Client: What holds this starting complex together?

The target, a gammaproteobacterial protein containing a methylated-DNA-[protein]-cysteine S-methyltransferase DNA binding domain: MSDTSPNHLQTDARQRLYTALAGIPAGYVISYGQLAALAGFTRRARWAGQVLKHLPADTRLPWHRVVNAQGKISLPPGPAAERQKALLEAEGVMVSDSLRINLRQYAWIPPLSDG

The starting nanobody: QVQLVESGGGLVQPGGSLRLSCVASGFTFSSYDYEIMGWFRQAPGKEREGLSRITTGRRGYTSYSDSVKGRFTISRDNAKNTVYLQMNSLKPEDTAVYYCARFEFDDDGILEVDYWGQGTQVTVSS

The two are predicted to dock like this:
């Protein structure tokens, strides 16, 4: 009973999000909401954003492939937003000067789930 | 008014093939601002299941459910505003009403069907 901690439960949820994130291929983007839904957490876009915000600077996870529901880089204008833009452009994703990606060209379309 | 009209269904023997068409109107397939289209089916007494999805863009992303992967192929012809489902190696369990669908991103950025076709019957029987 007493060996379960709040950090253990949050760690399990974060691990599912990391697994979903690791599966997003280069050259595509996904919204925070769709990423959370792939991890089993519908309507948890804000939570997904907060988890990604706290990733280590040297992470190998492709956090740069995640944008908001309107296809925009959510980071404020500045070096971090330009870094995300540069990483996406290196993968062939077109990013506008207003930090927007055309989801109709670059959204990763999740595999259909088995019935 | 968005409309999706399926055709090409019918009776076919096991092991046979059919090609379904879905003609869209009320919007235009574009390779620049692509649409997301798909096929579903519903057998009697069962829930509607997703079979395949395609984008109309130049990248042409496709995906398939495990139940039809390798046997069914989704394709499109943007000039004809049409999506196809080529169905090979048909089995009696493929008997169902087949529906064309259009997907849209909801307010949370999650893909949902926003328009359904009326359906076309496919019957696989000896």
């Amino acid at each position: 009973m007493s060996d379960t901690s709040p950090n253990h439960l949050q760690t399990d949820a974060r691990q599912r999000l990391y697994t979903a994130l690791a599966g997003i291929p280069a050259g595509y983007v996904i919204s925070y909401g769709q990423l959370a839904a792939l991890a089993g957490f519908t309507r948890r876009a804000r939570w997904a954003g907060q988890v990604l915000k706290h990733l280590p600077a040297d992470t190998r996870l492709p956090w740069h492939r995640v944008v908001n529901a309107q296809g925009k880089i959510s980071l404020p204008p500045g070096p971090a937003a330009e870094r995300q833009k540069a990483l996406l452009e290196a993968e062939g994703v077109m990013v506008s000067d207003s930090l927007r990606i055309n989801l109709r060209q670059y959204a990763w379309i999740p595999p259909l789930s088995d019935g | 008014q968005v409309q999706l009209v399926e055709s090409g269904g019918g009776l076919v023997q096991p092991g046979g093939s059919l090609r379904l068409s879905c003609v869209a109107s009320g919007f235009t397939f574009s390779s620049y601002d692509y649409e997301i289209m798909g096929w579903f089916r519903q057998a009697p007494g069962k829930e509607r299941e997703g079979l395949s999805r395609i984008t109309t863009g130049r990248r042409g992303y496709t995906s398939y459910s495990d139940s039809v992967k390798g046997r069914f192929t989704i394709s499109r012809d943007n000039a004809k505003n049409t999506v196809y489902l080529q169905m090979n190696s048909l089995k009696p369990e493929d008997t169902a009403v087949y529906y064309c669908a259009r997907f849209e991103f909801d307010d949370d950025g999650i893909l949902e069907v926003d328009y359904w076709g009326q359906g076309t019957q496919v019957t696989v029987s000896s």

Consultant: CDR1 lies along the target's loop around R104, which forms salt bridges with binder E35 and E104. All three CDRs converge on target I109, and CDR3 also reaches the helix carrying target G33, Q34 and A37. Numbering is sequential along each chain, not by an antibody scheme. The complexes are modeled, so every binding outcome is a prediction, not a measurement. Each step is compared with the reference, the best design so far.

Client: Binder T28 has no steady contact, while Y61 rests against target I109 and hydrogen-bonds to its backbone. Does T28S/Y61W sacrifice binding strength?

Consultant: Yes, predicted strength drops. The variant has no reliable placement, and neither mutation can be singled out.

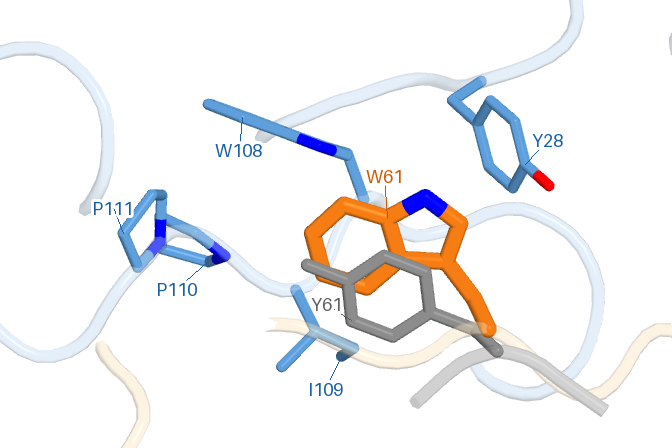
Y61W near target Y28, W108 and I109, with the old side chain gray, the new one orange and target residues blue. In every panel, a dashed line is a polar contact in that particular model; only those that persist from model to model count as bonds in the text.

Client: Binder D33 hydrogen-bonds to target N102, R59 meets target G27, Y28 and Y106, and E104 pairs with target R104. Rate D33E/R59G/E104L: helps, hurts, or neutral?

Consultant: It hurts, by prediction. No clear pose emerges, but removing the arginine side chain and an acidic partner may both cost contacts.

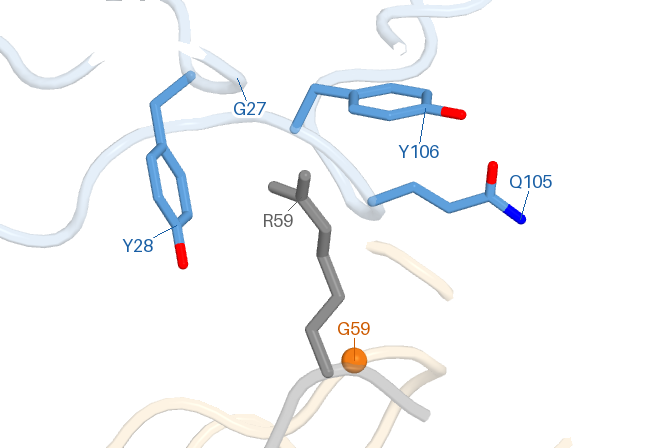
R59G overlaid on the reference pose, near target G27, Y28 and Y106.

Client: Binder Y61 touches target I109, G109's backbone bonds to target S31, and I110 lies against the helix. Is the interaction likely to be reinforced by Y61I/G109M/I110L?

Consultant: No, it is expected to be undermined. The geometry is uncertain, though methionine may crowd a spot that suits glycine.

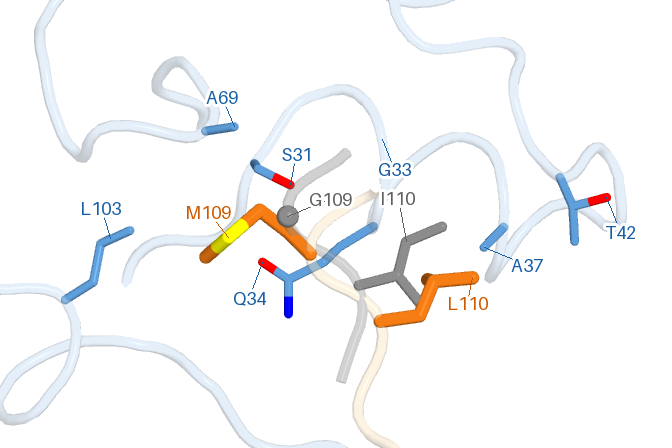
I110L and G109M near target S31, G33, Q34 and A37.

Client: Binder Y32's backbone bonds to target Q105, E104 makes its salt bridge, and I110 covers the helix. Does Y32F/E104M/I110T sacrifice strength?

Consultant: Yes, computed binding weakens. Without a dependable pose, lost charge pairing and reduced hydrophobic cover are only possible reasons.

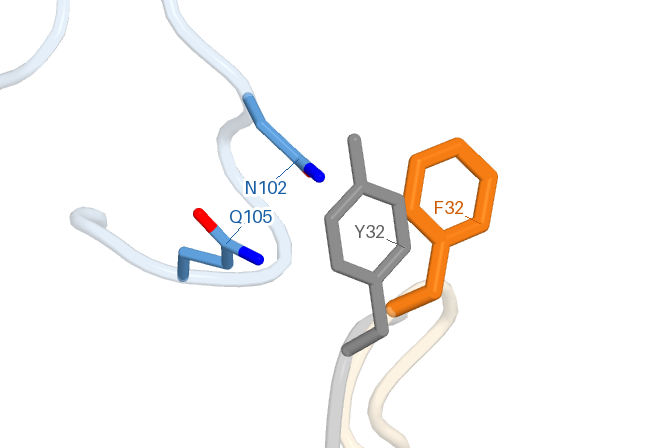
Y32F overlaid on the reference pose, near target N102 and Q105.

Client: Binder E35 pairs with target R104, D107 grazes target A69, and L111 contacts target Q34 and I109. How does E35A/D107E/L111I rate?

Consultant: It helps predicted binding and becomes the reference. A35 loses the salt bridge, E107 brushes target A69 and Q70, and I111 keeps leucine's contacts. Binder S63 gains contacts with target P111 and L112, perhaps offsetting losses that include binder Y32's hydrogen bond.

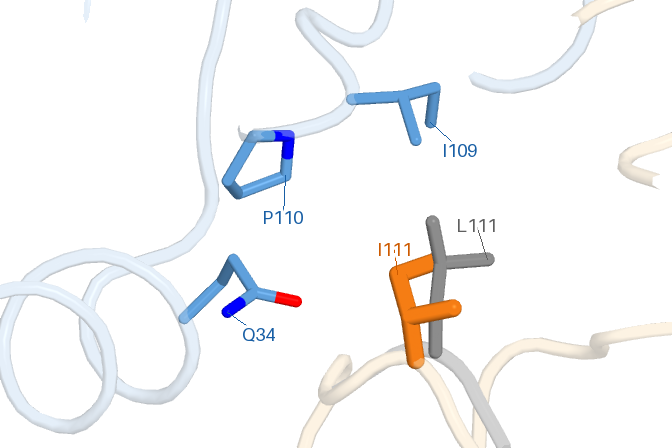
L111I near target Q34, I109 and P110.

Client: Binder Y32 now only skims target R104 and Q105, and A35 has no steady partner. Is Y32G/A35S likely to reinforce the interaction?

Consultant: No, the prediction leaves it about as is, and the reference stays. G32 skims the same residues and S35 finds no partner, suggesting neither original side chain contributes much here.

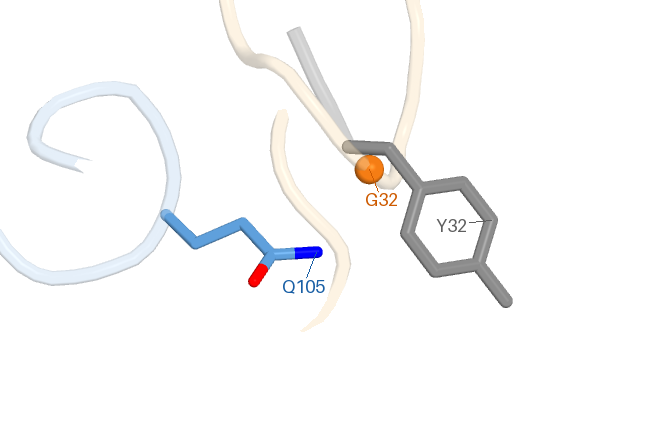
Y32G beside target Q105.

Client: Binder D33 grazes target N102 and R104, R59 engages target G27 and Y28, and I111 meets target Q34 and I109. Does D33N/R59Y/I111L give up strength?

Consultant: Yes, a great deal in the prediction. The binder settles into no convincing position, so contacts cannot explain why.

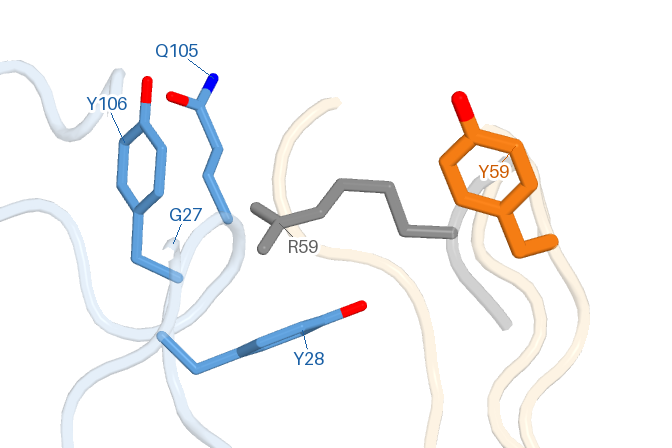
R59Y overlaid on the reference pose, near target G27 and Y28.

Client: Binder I36 and F105 press on target I109, F105 also on target A107, and R53 holds target P110's backbone and touches L112. Does I36M/R53I/F105I help, hurt, or do neither?

Consultant: It hurts modeled binding badly. The pose is unresolved, but isoleucine cannot supply arginine's side-chain hydrogen bond, and reshaping the hydrophobic cluster may spoil its fit.

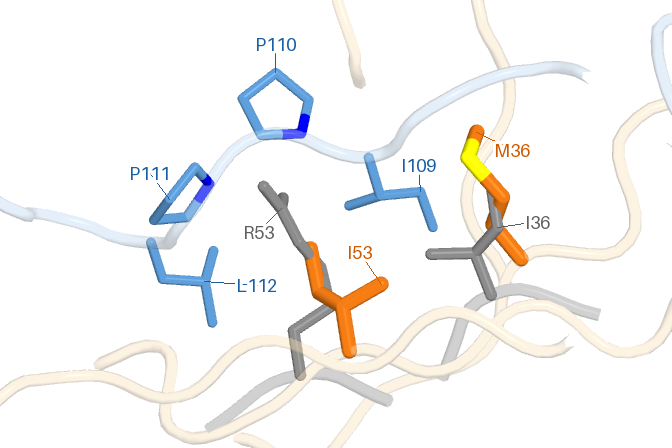
R53I and I36M near target I109, P110 and L112.

Client: Binder Y34 contacts target R104, Q105, A107 and I109, while R53 and G109 bond to target P110 and S31, respectively. Is reinforcement likely from Y34W/R53S/G109E?

Consultant: No, the predicted interaction is severely undermined, with no trustworthy pose. Added bulk at binder 34 or 109, or serine's short reach, could be responsible.

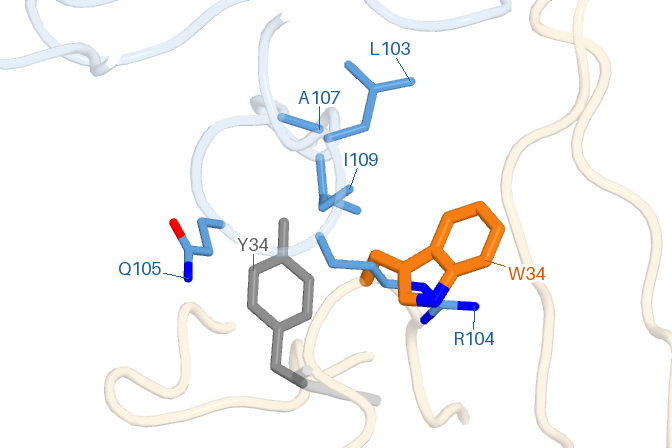
Y34W overlaid on the reference pose, near target R104, Q105 and A107.

Client: Binder Y34 has those same contacts, A35 has no steady ones, and Y61 lies against target Y28, W108 and I109, bonding to the last one's backbone. Does Y34D/A35E/Y61W sacrifice strength?

Consultant: No, predicted strength improves greatly, making this the reference. D34 bonds backbone to backbone with target R104, and E35 restores the salt bridge. W61 keeps the packing without the hydrogen bond. Binder D33 gains a bond to target Q105, and R59 switches from target G27's backbone to A107's. Acids plausibly suit the arginine, and a broader ring the hydrophobic patch. Yet Y61W also appears in the weaker first step, so credit cannot go to it alone.

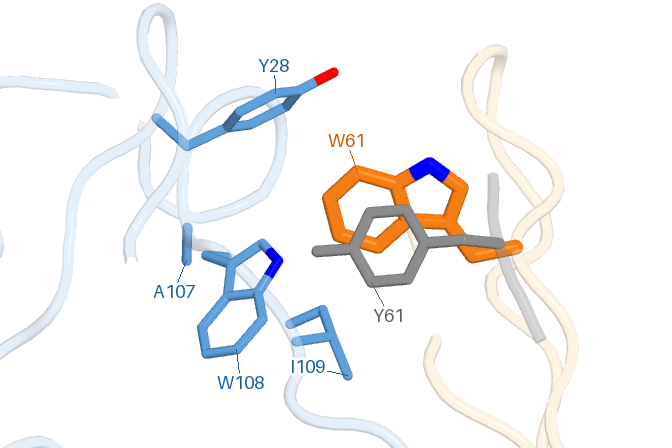
Y61W near target Y28, A107, W108 and I109.

Client: Binder G109 still bonds to target S31, and I110 covers target G33, Q34 and A37. What is your rating of G109T/I110T?

Consultant: It hurts computed binding sharply. The placement is unreliable, but threonines may restrict the backbone and weaken nonpolar packing on the helix.

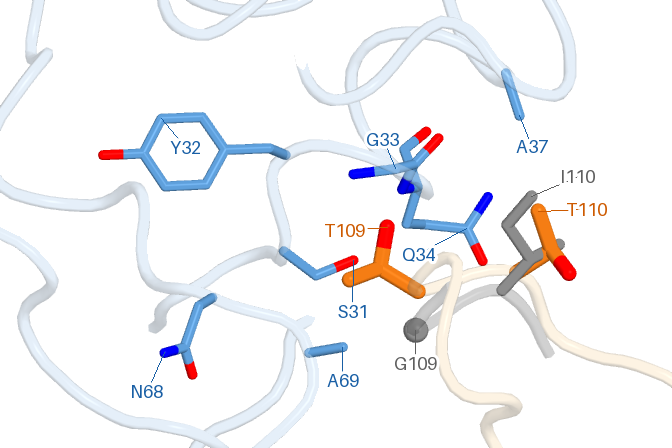
G109T/I110T overlaid on the reference pose, near target S31, G33, Q34 and A37.

Client: Binder I111 touches target I109 and bonds through its backbone to target Q34, while binder D114 has no steady contact. Is I111L/D114K likely to reinforce the interaction?

Consultant: Yes, reinforcement is predicted, and this becomes the reference. L111 keeps only the backbone bond, and K114 finds no partner. Binder F105 trades target L103 for I109, binder E104 loses its salt bridge, and binder R102 sits near the similarly charged target R104. These contacts do not readily explain the gain.

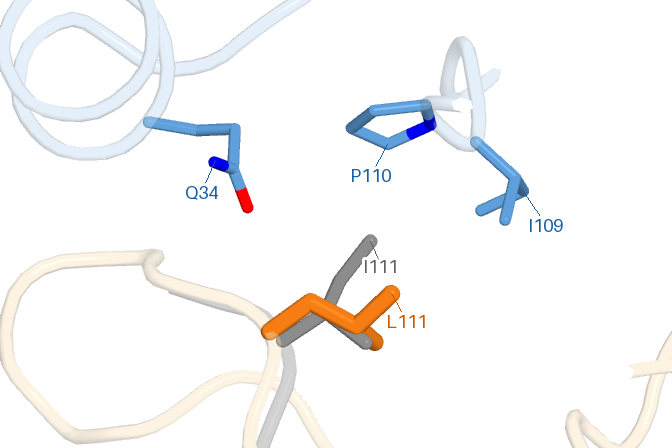
I111L near target Q34, I109 and P110.

Client: With binder R102 near that positive charge and I110 on target G33 and A37, rate R102F/I110T.

Consultant: It hurts predicted binding greatly. F102 makes no lasting contact, T110 only brushes the helix, and binder D108 loses a salt bridge to target R43. Those losses probably outweigh any relief from repulsion.

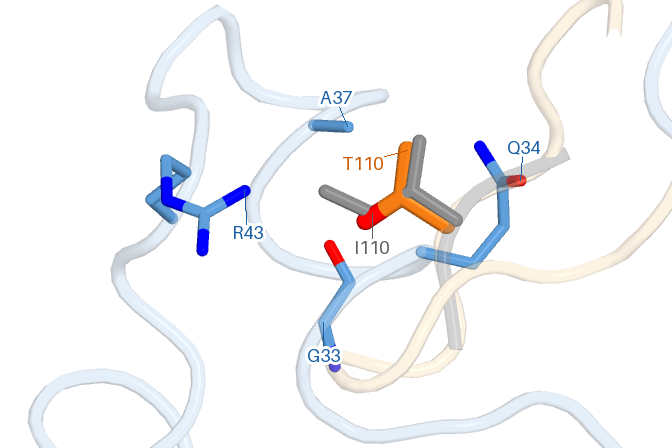
I110T near target G33, Q34, A37 and R43.

Client: Binder Y32 rests on target Q105, and D33 bonds to target N102 and Q105. Binder R59 touches target Y28 and bonds to the backbones of target Q105 and A107. Does Y32F/D33N/R59Y sacrifice strength?

Consultant: Yes, the expected loss is large. F32 makes only glancing contact, N33 loses the Q105 bond, and Y59 keeps the packing but neither backbone bond. Tyrosine probably cannot replace arginine's flexible set of hydrogen-bond donors.

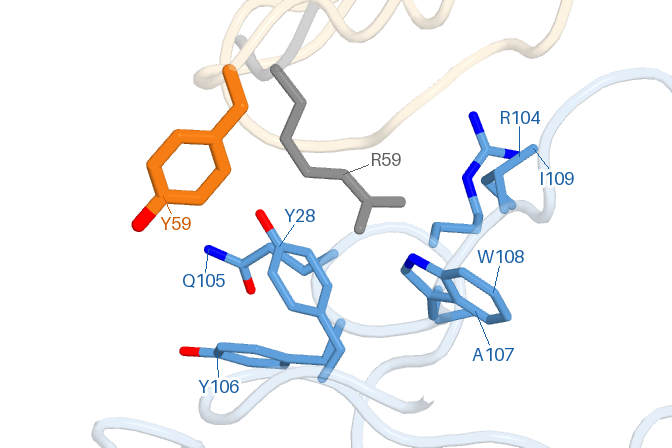
R59Y near target Y28, Q105 and A107.

Client: Binder D34 pairs backbones with target R104, R59 holds the same loop, and E107 grazes target R43, A69 and Q70. Is D34Y/R59Y/E107D likely to strengthen the interaction?

Consultant: No, it is predicted to be heavily undermined. No firm pose emerges, though losing an acid near target R104 and the arginine's bonds could both matter.

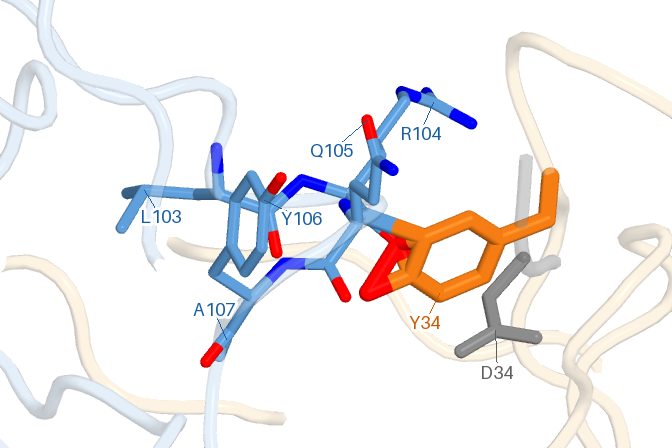
D34Y near target R104, Q105 and A107.

Client: Binder Y32 and D33 again meet target Q105, and D106 has no steady partner. Does Y32F/D33N/D106Q cost strength?

Consultant: Yes, modeled binding is weaker. N33 keeps aspartate's contacts, but F32 loosens and binder D108 loses its salt bridge. The drop is milder than with Y32F/D33N/R59Y, which suggests R59 matters.

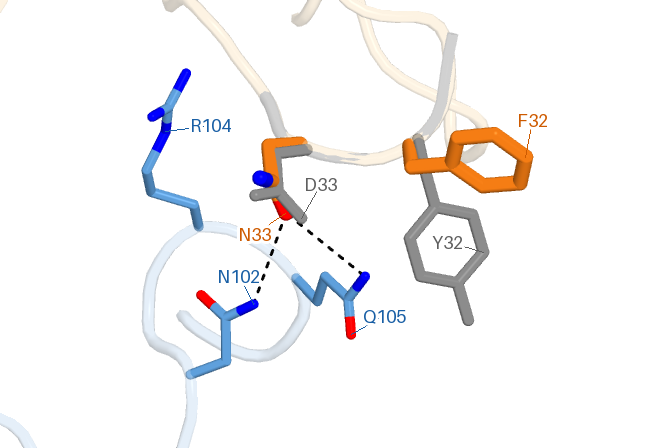
D33N and Y32F near target N102, R104 and Q105.

Client: Which design comes out best overall?

Consultant: The reference made by I111L/D114K. It differs from the start by Y34D/Y61W/D107E/D114K and has far better predicted binding, with a confidently modeled interface.

Its sequence: QVQLVESGGGLVQPGGSLRLSCVASGFTFSSYDDEIMGWFRQAPGKEREGLSRITTGRRGWTSYSDSVKGRFTISRDNAKNTVYLQMNSLKPEDTAVYYCARFEFDEDGILEVKYWGQGTQVTVSS

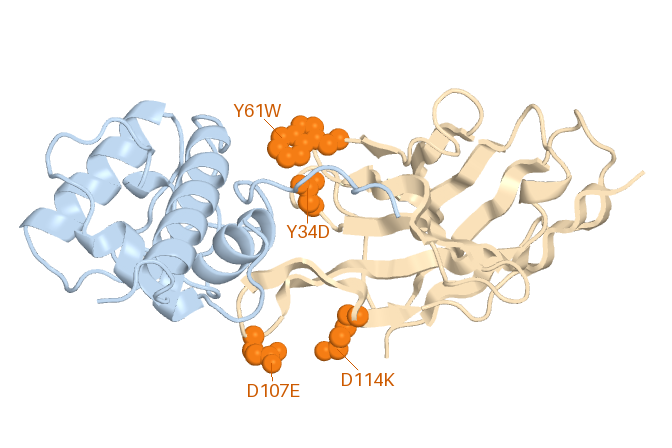
The whole final complex, with the target pale blue, the binder pale orange and side chains that differ from the start as orange spheres.

Client: What does this target want from a binder?

Consultant: The predictions favor acids at binder 33 to 35, facing target R104 and its neighbors, and hydrophobic cover for target I109 from binder I36, W61 and F105. They favor arginines at binder 53 and 59 to hydrogen-bond to the target loop's backbone. Around the helix, they favor glycine at binder 109, nonpolar isoleucine at 110, a backbone bond from 111, and an acid at 108 for target R43.

They argue against enlarging binder G109, making I110 polar, or replacing R53 or R59. Every step combines mutations, so each of these single-position preferences remains an inference.